The target is a bacterial SCP-2 sterol transfer family protein.

Target sequence: MIDQLFHDMEQQCDTTKVAKETSYYFSVDEARKTVFLSADGCRVVDGKATETADCVCKTSYTFLTRIWHEGYVPGVKDFLSGSIKSNNPAALQDLLKACGKI

Starting nanobody, numbered sequentially along the chain: EVQLVESGGGLVQAGGSLRLSCVASGINISNSLIAWYRQPPGNERDWVATIYLSETEYADSVKGRFTVSRDNAKNTLYLQMNSLEPEDTATYYCWDQFEDIWGQGTLVTVSS

Computed backbone of the complex, before any changes:
């Protein structure tokens, strides 16, 4: 379930407009994924593949599926409730835009 | 280490104004969700206002009277409080969502 979502992320991202290489560390329930986004592609690695990710994102599989499969756009209320947490929400937006989800 | 330090509280008469500051260290406020909460005497903490990227949100009880803003160069969040009412009396806290860290609070007392 979670693995397939991140595999699909690798396949679906349009990286032709990526201006800056950005690293992401996702904590989704018990799963840990590192995503490297660059003009050359989106690459997902299991676990913590870098100590200094530009964006750390903590959420649940349920909330992530709302974004990824249902077109939900996270807003202030979702962060206030704790449904999603990030130290760099702007970079998270960039990833979602690259993958055509917002 | 993430730290948040509130200041600017004090005693003010109803109808008056105060500006609170929340100075952050250990995080970059321009990238963070940081919010103002308040705890009235004998009550639980209530959400007041949030700034997130370029968006602001306010609790209904303070809309039109309170304005949240930030100065990224000083890594500081502000709460401008106008038209204060005795019901605004509380200890005001800033909160960093990602680290789940609170400041020590600053007391605002609004007299009638």
């Amino acid at each position: 379930m979670i693995d397939q979502l991140f595999h699909d992320m690798e396949q679906q991202c349009d990286t032709t407009k990526v201006a800056k290489e950005t690293s992401y560390y996702f904590s989704v329930d018990e799963a840990r994924k590192t995503v490297f986004l660059s003009a050359d592609g989106c690459r997902v690695v299991d676990g913590k593949a870098t100590e200094t990710a530009d964006c750390v994102c903590k959420t649940s599989y349920t909330f992530l599926t709302r974004i990824w499969h249902e077109g939900y756009v996270p807003g202030v209320k979702d962060f206030l409730s704790g449904s999603i947490k990030s130290n760099n929400p702007a970079a998270l937006q960039d990833l979602l835009k690259a993958c055509g989800k917002i | 280490e993430v730290q948040l330090v509130e200041s600017g509280g004090g005693l003010v008469q109803a109808g008056g104004s105060l500006r609170l500051s929340c100075v952050a260290s250990g995080i970059n406020i321009s990238n963070s969700l940081i919010a103002w909460y308040r705890q009235p005497p004998g009550n639980e903490r209530d959400w007041v206002a949030t700034i997130y990227l370029s968006e602001t949100e306010y609790a209904d009880s303070v809309k039109g009277r309170f304005t949240v803003s930030r100065d990224n160069a000083k890594n500081t969040l502000y709460l401008q409080m106008n038209s204060l009412e005795p019901e605004d009396t509380a200890t005001y806290y800033c909160w960093d969502q990602f680290e789940d860290i609170w400041g020590q609070g600053t007391l605002v007392t609004v007299s009638s």

All structures and changes in binding described here are computed predictions, untested by experiment.

## Design 1: F98M

The binder's F98, in CDR3, rests against target V56, K58, K85, S86 and N87. With methionine in its place, predicted binding is weaker than for the starting design, which remains the baseline. No reliable pose emerges, but a flexible chain plausibly covers this patch less well than a flat ring.

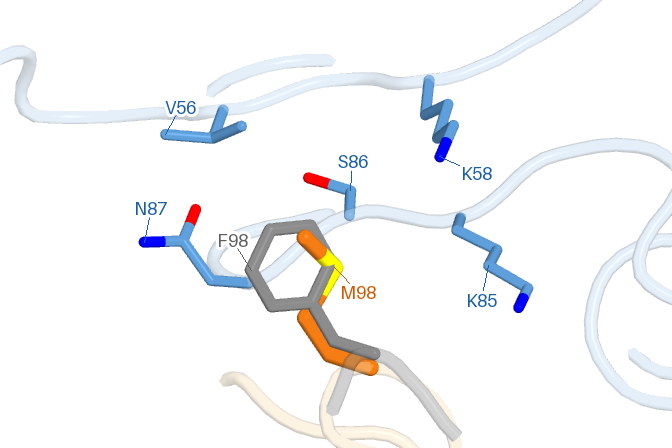
F98M beside target V56, K58 and K85 to N87, with the old side chain gray, the new one orange and target residues blue. These views use one predicted model apiece and draw its polar contacts as dashes; the discussion ignores those that don't recur across predictions.

## Design 2: F98Q

Glutamine replaces the same ring, which lies on target V56, K58 and K85 to N87. Predicted affinity falls sharply, and the complex cannot be modelled with confidence. Although much of this patch is polar, lysine stems and valine offer nonpolar surface, which an amide may suit poorly.

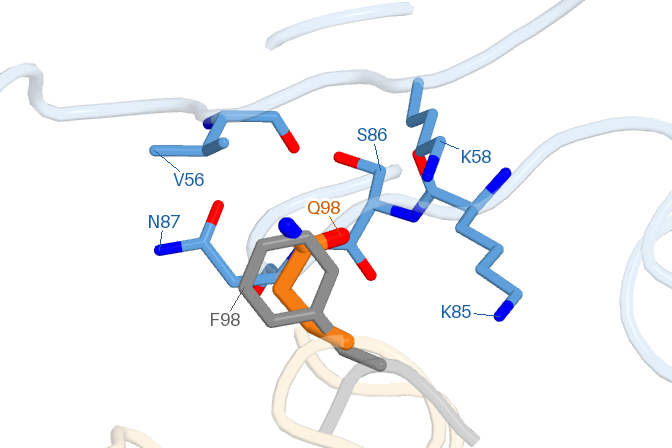
F98Q with target V56, K58, K85, S86 and N87.

## Design 3: L33I+F98P

In CDR1, L33 touches target F79 and becomes isoleucine, while proline replaces F98 on the patch around target K85. The pair is far inferior by the score and gives no dependable pose. Proline removes the aromatic ring and constrains the backbone, so it is a reasonable suspect, though the two effects cannot be separated.

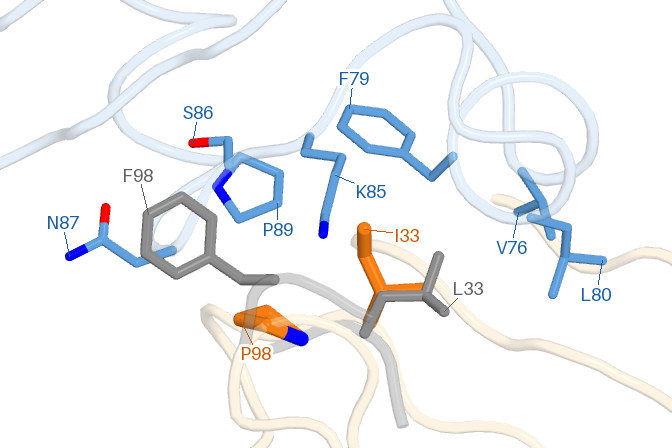
L33I+F98P with target V76, F79, L80, K85 to N87 and P89.

## Design 4: L53M

The binder's L53, in CDR2, contacts only target A90. Methionine leaves predicted binding about the same, so leucine stays. The longer chain also reaches target P89 and Q93, which suggests that simply touching more of this helix adds little.

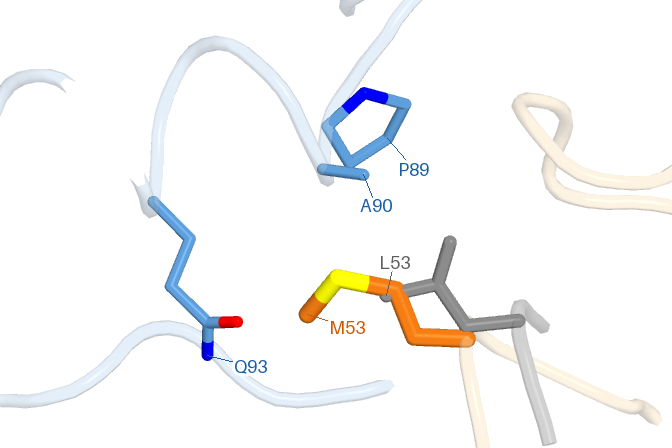
L53M beside target P89, A90 and Q93.

## Design 5: Y52L

Leucine replaces Y52, a CDR2 residue lying against target V76, F79 and P89. Predicted affinity rises, and Y52L enters the baseline. Leucine meets the same residues, so the contacts alone don't explain the gain. It may fit this nonpolar surface more comfortably than a bulky ring bearing a hydroxyl.

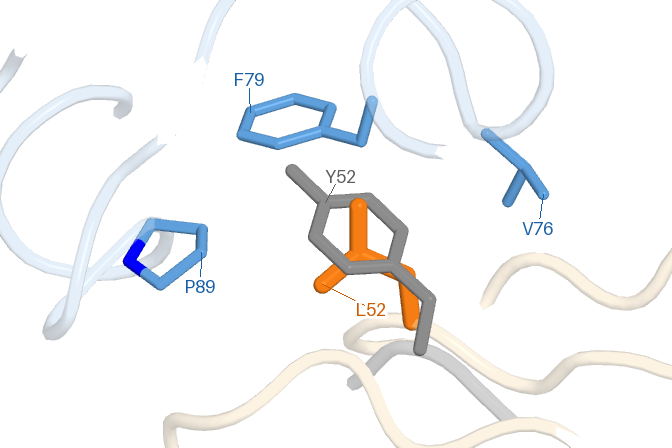
Y52L with target V76, F79 and P89.

## Design 6: F98L

In the new baseline, F98 touches target V56, K85, S86 and N87. Predicted binding is much weaker with leucine, and the binder's placement becomes uncertain. Hydrophobicity alone seems insufficient here, and the ring's size or flatness probably matters.

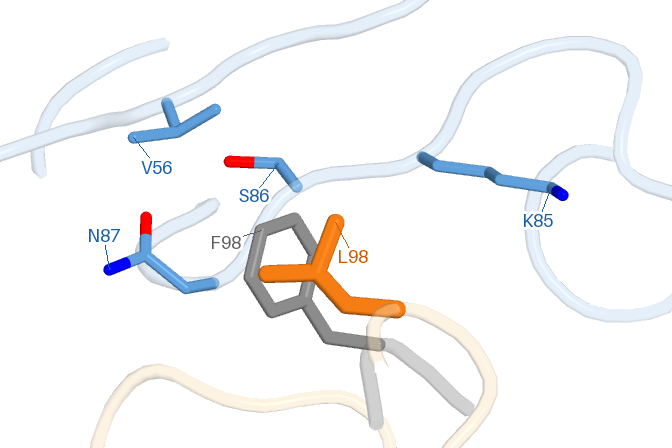
F98L beside target V56, K85, S86 and N87.

## Design 7: T50K

T50 in CDR2, which sits against target V76 and L80, becomes lysine. Predicted affinity falls steeply, with no trustworthy pose to inspect. A likely cause is that a long, charged side chain has to find room and shed water beside nonpolar residues.

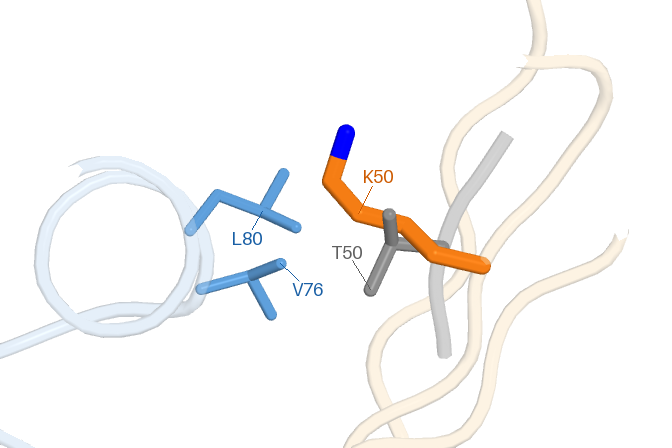
T50K with target V76 and L80.

## Design 8: Q97N+F98L

Both replacements are in CDR3. Q97 hydrogen bonds to the backbone of target F79 and I84 and leans on F79 and K85, while the binder's F98 covers target V56 and K85 to N87. The design is inferior to the baseline by the score.

N97 keeps the bond to target F79 but trades I84 for S86, and L98 holds the ring's contacts plus target K58. Elsewhere, binder S32 bonds to the backbone of target N87, and target L80 gains binder W95 as a neighbor while losing T50. The loss is smaller than with F98L alone, so the shorter amide may allow a shift that partly accommodates leucine.

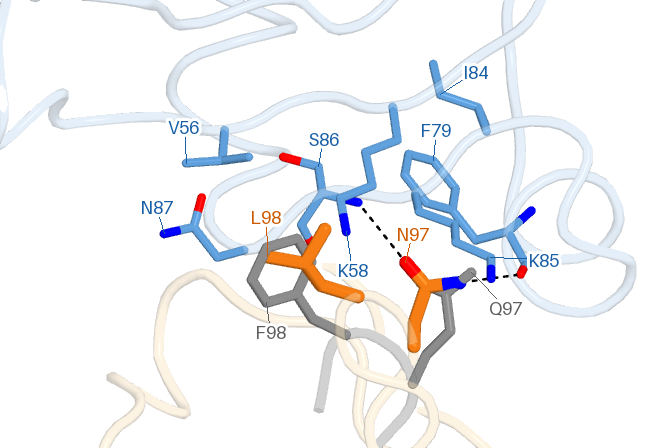
Q97N+F98L with target V56, K58, F79 and I84 to N87.

## Design 9: L33R+F98I

Arginine replaces L33 next to target F79, and isoleucine replaces F98 over target V56 and K85 to N87. Predicted binding is far weaker, and no convincing complex forms in the model. Either the new charge beside a nonpolar surface or the missing ring could be responsible.

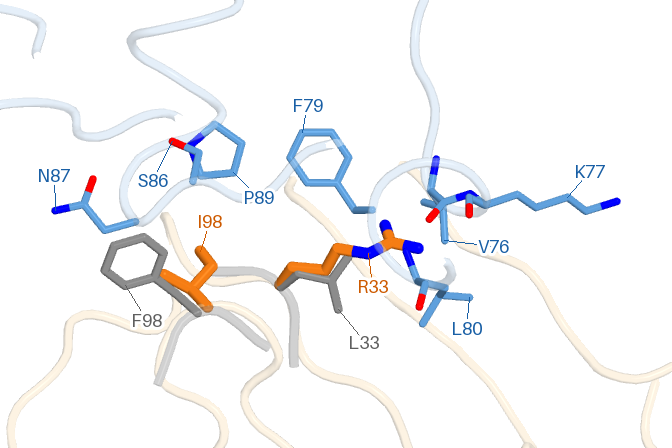
L33R+F98I laid onto the baseline pose, with target V76, K77, F79, L80, S86, N87 and P89.

## Design 10: T50S

Serine removes a methyl group from T50, which contacts target V76 and L80. Predicted affinity falls. S50 keeps L80 but loses V76, while binder L33, L53 and E55 pick up target L80, P89 and G75, respectively. Those additions apparently fail to make up for threonine's fit against V76.

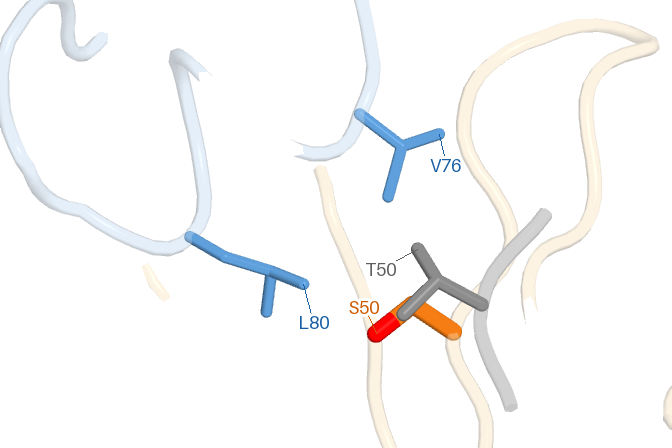
T50S beside target V76 and L80.

## Design 11: N31I

N31 in CDR1 touches target N88. With isoleucine there, the design is about level by the score and is not carried forward. I31 keeps N88 and adds target A90, so this site seems to accept either polar or nonpolar chemistry.

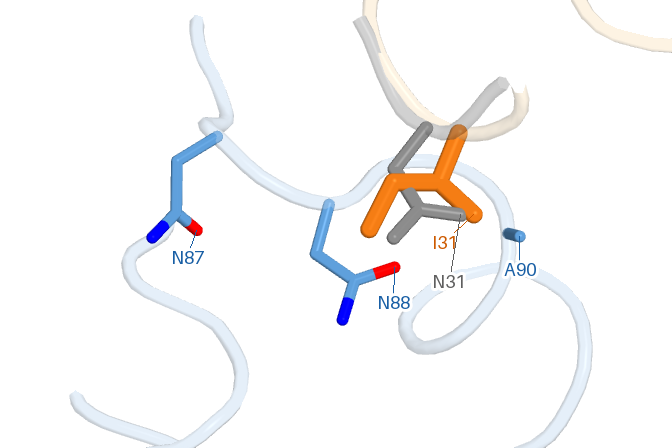
N31I with target N87, N88 and A90.

## Design 12: L33F

Phenylalanine replaces L33, whose only contact is target F79. Predicted binding is stronger, and the baseline now carries L33F+Y52L. The ring spans target V76, F79 and L80; meanwhile binder L52 gains target G75, and binder T50 loses target L80. A larger aromatic side chain probably fills the space over this hydrophobic helix face better.

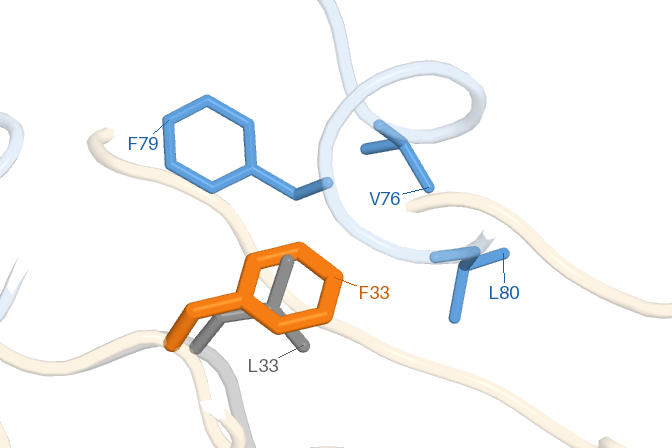
L33F beside target V76, F79 and L80.

## Design 13: L52I

L52, now touching target G75, V76, F79 and P89, is swapped for its isomer. Predicted affinity falls. Isoleucine retains F79 and P89 but loses G75 and V76. Since the two are similarly hydrophobic, shape is the likely cause: branching next to the backbone puts the bulk in a different place.

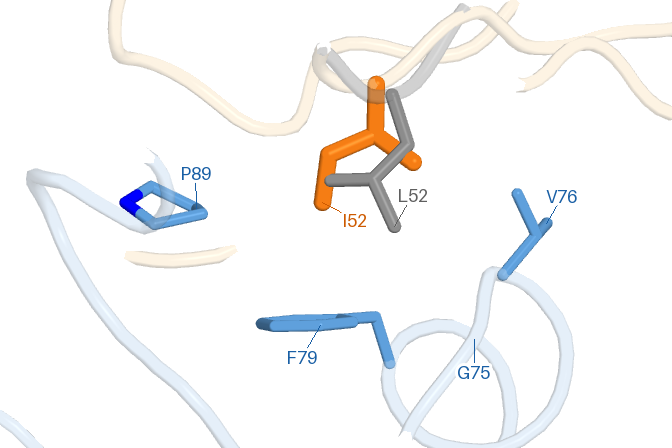
L52I with target G75, V76, F79 and P89.

## Design 14: L53T

In this baseline, L53 reaches target P89, A90 and Q93. Threonine makes no appreciable difference to predicted binding, and leucine is kept. T53 touches only A90. As with methionine, the extent of contact at this position appears to matter little.

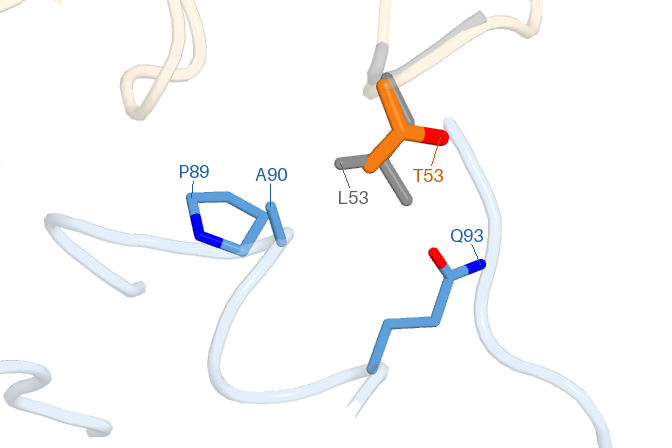
L53T beside target P89, A90 and Q93.

## Design 15: L52R+E57M

Within CDR2, arginine replaces L52, which lies on target G75, V76, F79 and P89, and methionine replaces E57, which touches target V76. By the score the result is far inferior, and its pose is unresolved. Burying arginine on this nonpolar surface would probably be costly, but E57M may contribute too.

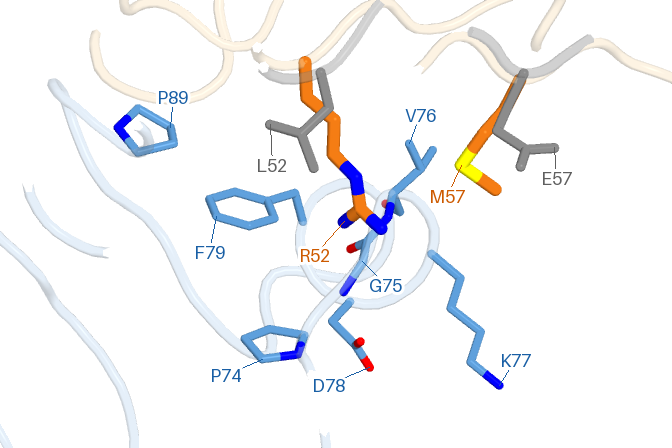
L52R+E57M laid onto the baseline pose, with target P74 to F79 and P89.

## Design 16: T50E+F98Y

T50, against target V76, becomes glutamate, and F98, on target V56 and K85 to N87, gains a hydroxyl. Predicted affinity falls a long way, leaving no reliable view of the contacts. A charge penalty at position 50 would agree with T50K, although the tyrosine may share the blame.

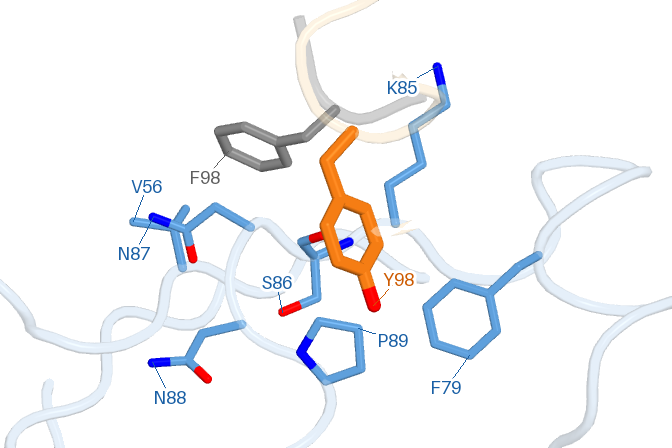
F98Y from this design laid onto the baseline pose, with target V56, F79 and K85 to P89.

## Design 17: L52H

Histidine takes the place of L52 against target G75, V76, F79 and P89. Predicted binding is essentially unchanged, so the baseline keeps leucine. H52 loses only G75. Alongside the tyrosine and isoleucine results, this suggests that moderate size and reaching V76 matter more than strict hydrophobicity.

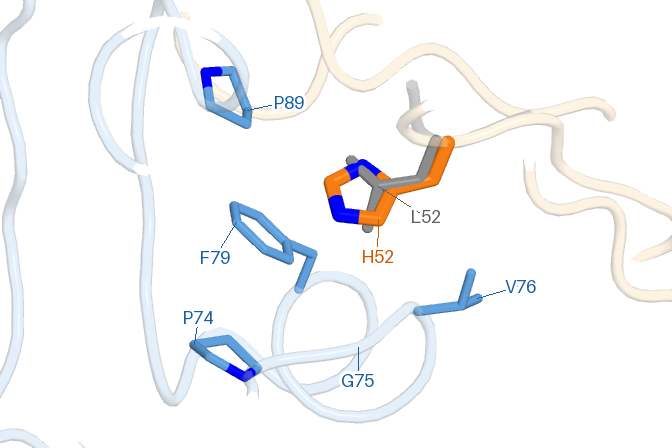
L52H with target P74, G75, V76, F79 and P89.

## Design 18: F33I+F98Y

Isoleucine replaces F33 on target V76, F79 and L80, and tyrosine replaces F98 on target V56 and K85 to N87. Together they give weaker predicted binding.

Y98 keeps the ring's contacts, whereas I33 touches target F79 and P89 only. Binder N31 gains hydrogen bonds to target N88 and the A90 backbone, but binder L52, L53 and Q97 lose packing against target G75, Q93 and F79, respectively. Poorer coverage of the helix by residue 33 is a plausible cause, though neither replacement is tested alone.

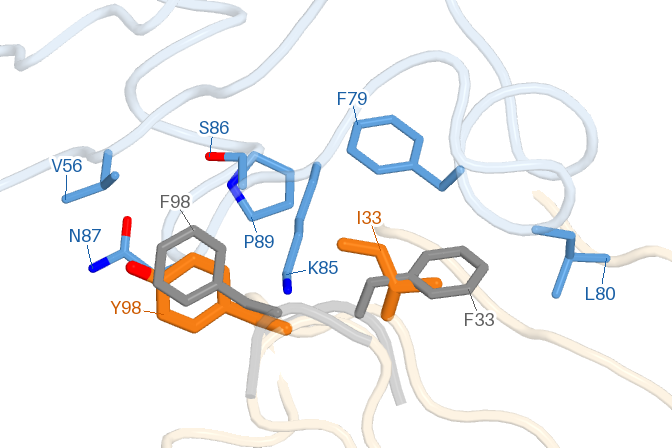
F33I+F98Y with target V56, F79, L80, K85 to N87 and P89.

## Design 19: N31L+L53I

Leucine replaces N31 beside target N88, and isoleucine replaces L53 on target P89, A90 and Q93. Predicted affinity rises, and both are kept. Each has the same partners as before, and binder F33 even loses target V76, so the contacts offer no clear explanation. Subtly better nonpolar packing is possible, but neither replacement can be credited individually.

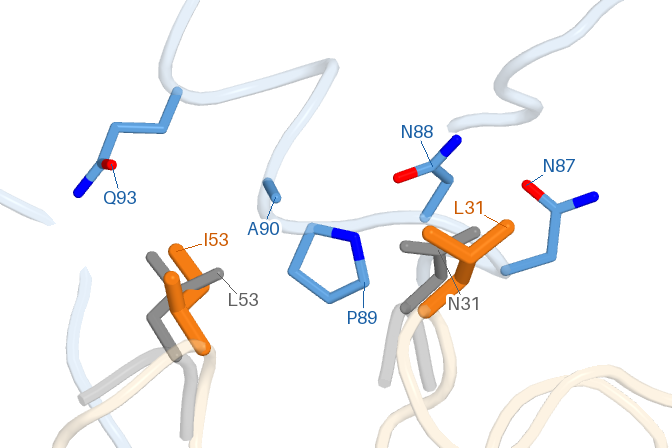
N31L+L53I with target N87 to A90 and Q93.

## What the predictions favor

The best design overall is design 19, carrying N31L+L33F+Y52L+L53I. Its predicted binding is much stronger than that of the starting nanobody, and its interface is modelled with confidence.

Final sequence: EVQLVESGGGLVQAGGSLRLSCVASGINISLSFIAWYRQPPGNERDWVATILISETEYADSVKGRFTVSRDNAKNTLYLQMNSLEPEDTATYYCWDQFEDIWGQGTLVTVSS

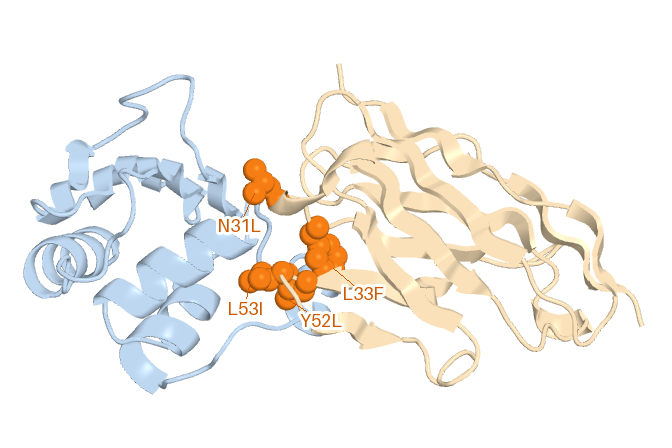
The final complex, with the target pale blue, the binder pale orange and side chains that differ from the start as orange spheres.

On the nonpolar surface formed by target V76, F79, L80 and P89, the predictions favor phenylalanine at binder position 33, threonine at 50 and a medium-sized residue at 52, either leucine or histidine. Framework W47, never varied, also covers target L80. In CDR3, they favor keeping F98 over target V56, K58 and K85 to N87, with Q97 bonding to the backbone of target F79 and I84, although Q97 is never replaced alone. Binder positions 31 and 53, near target N88 to Q93, are more tolerant, with leucine and isoleucine favored as a pair.

The predictions argue against removing the ring at binder position 98, trimming 50 to serine, or placing tyrosine or isoleucine at 52. Every design with lysine, arginine or glutamate at 33, 50 or 52 also has much weaker predicted binding, though only T50K isolates such a replacement. At these central positions, the modelled preference is for uncharged side chains of closely matched shape.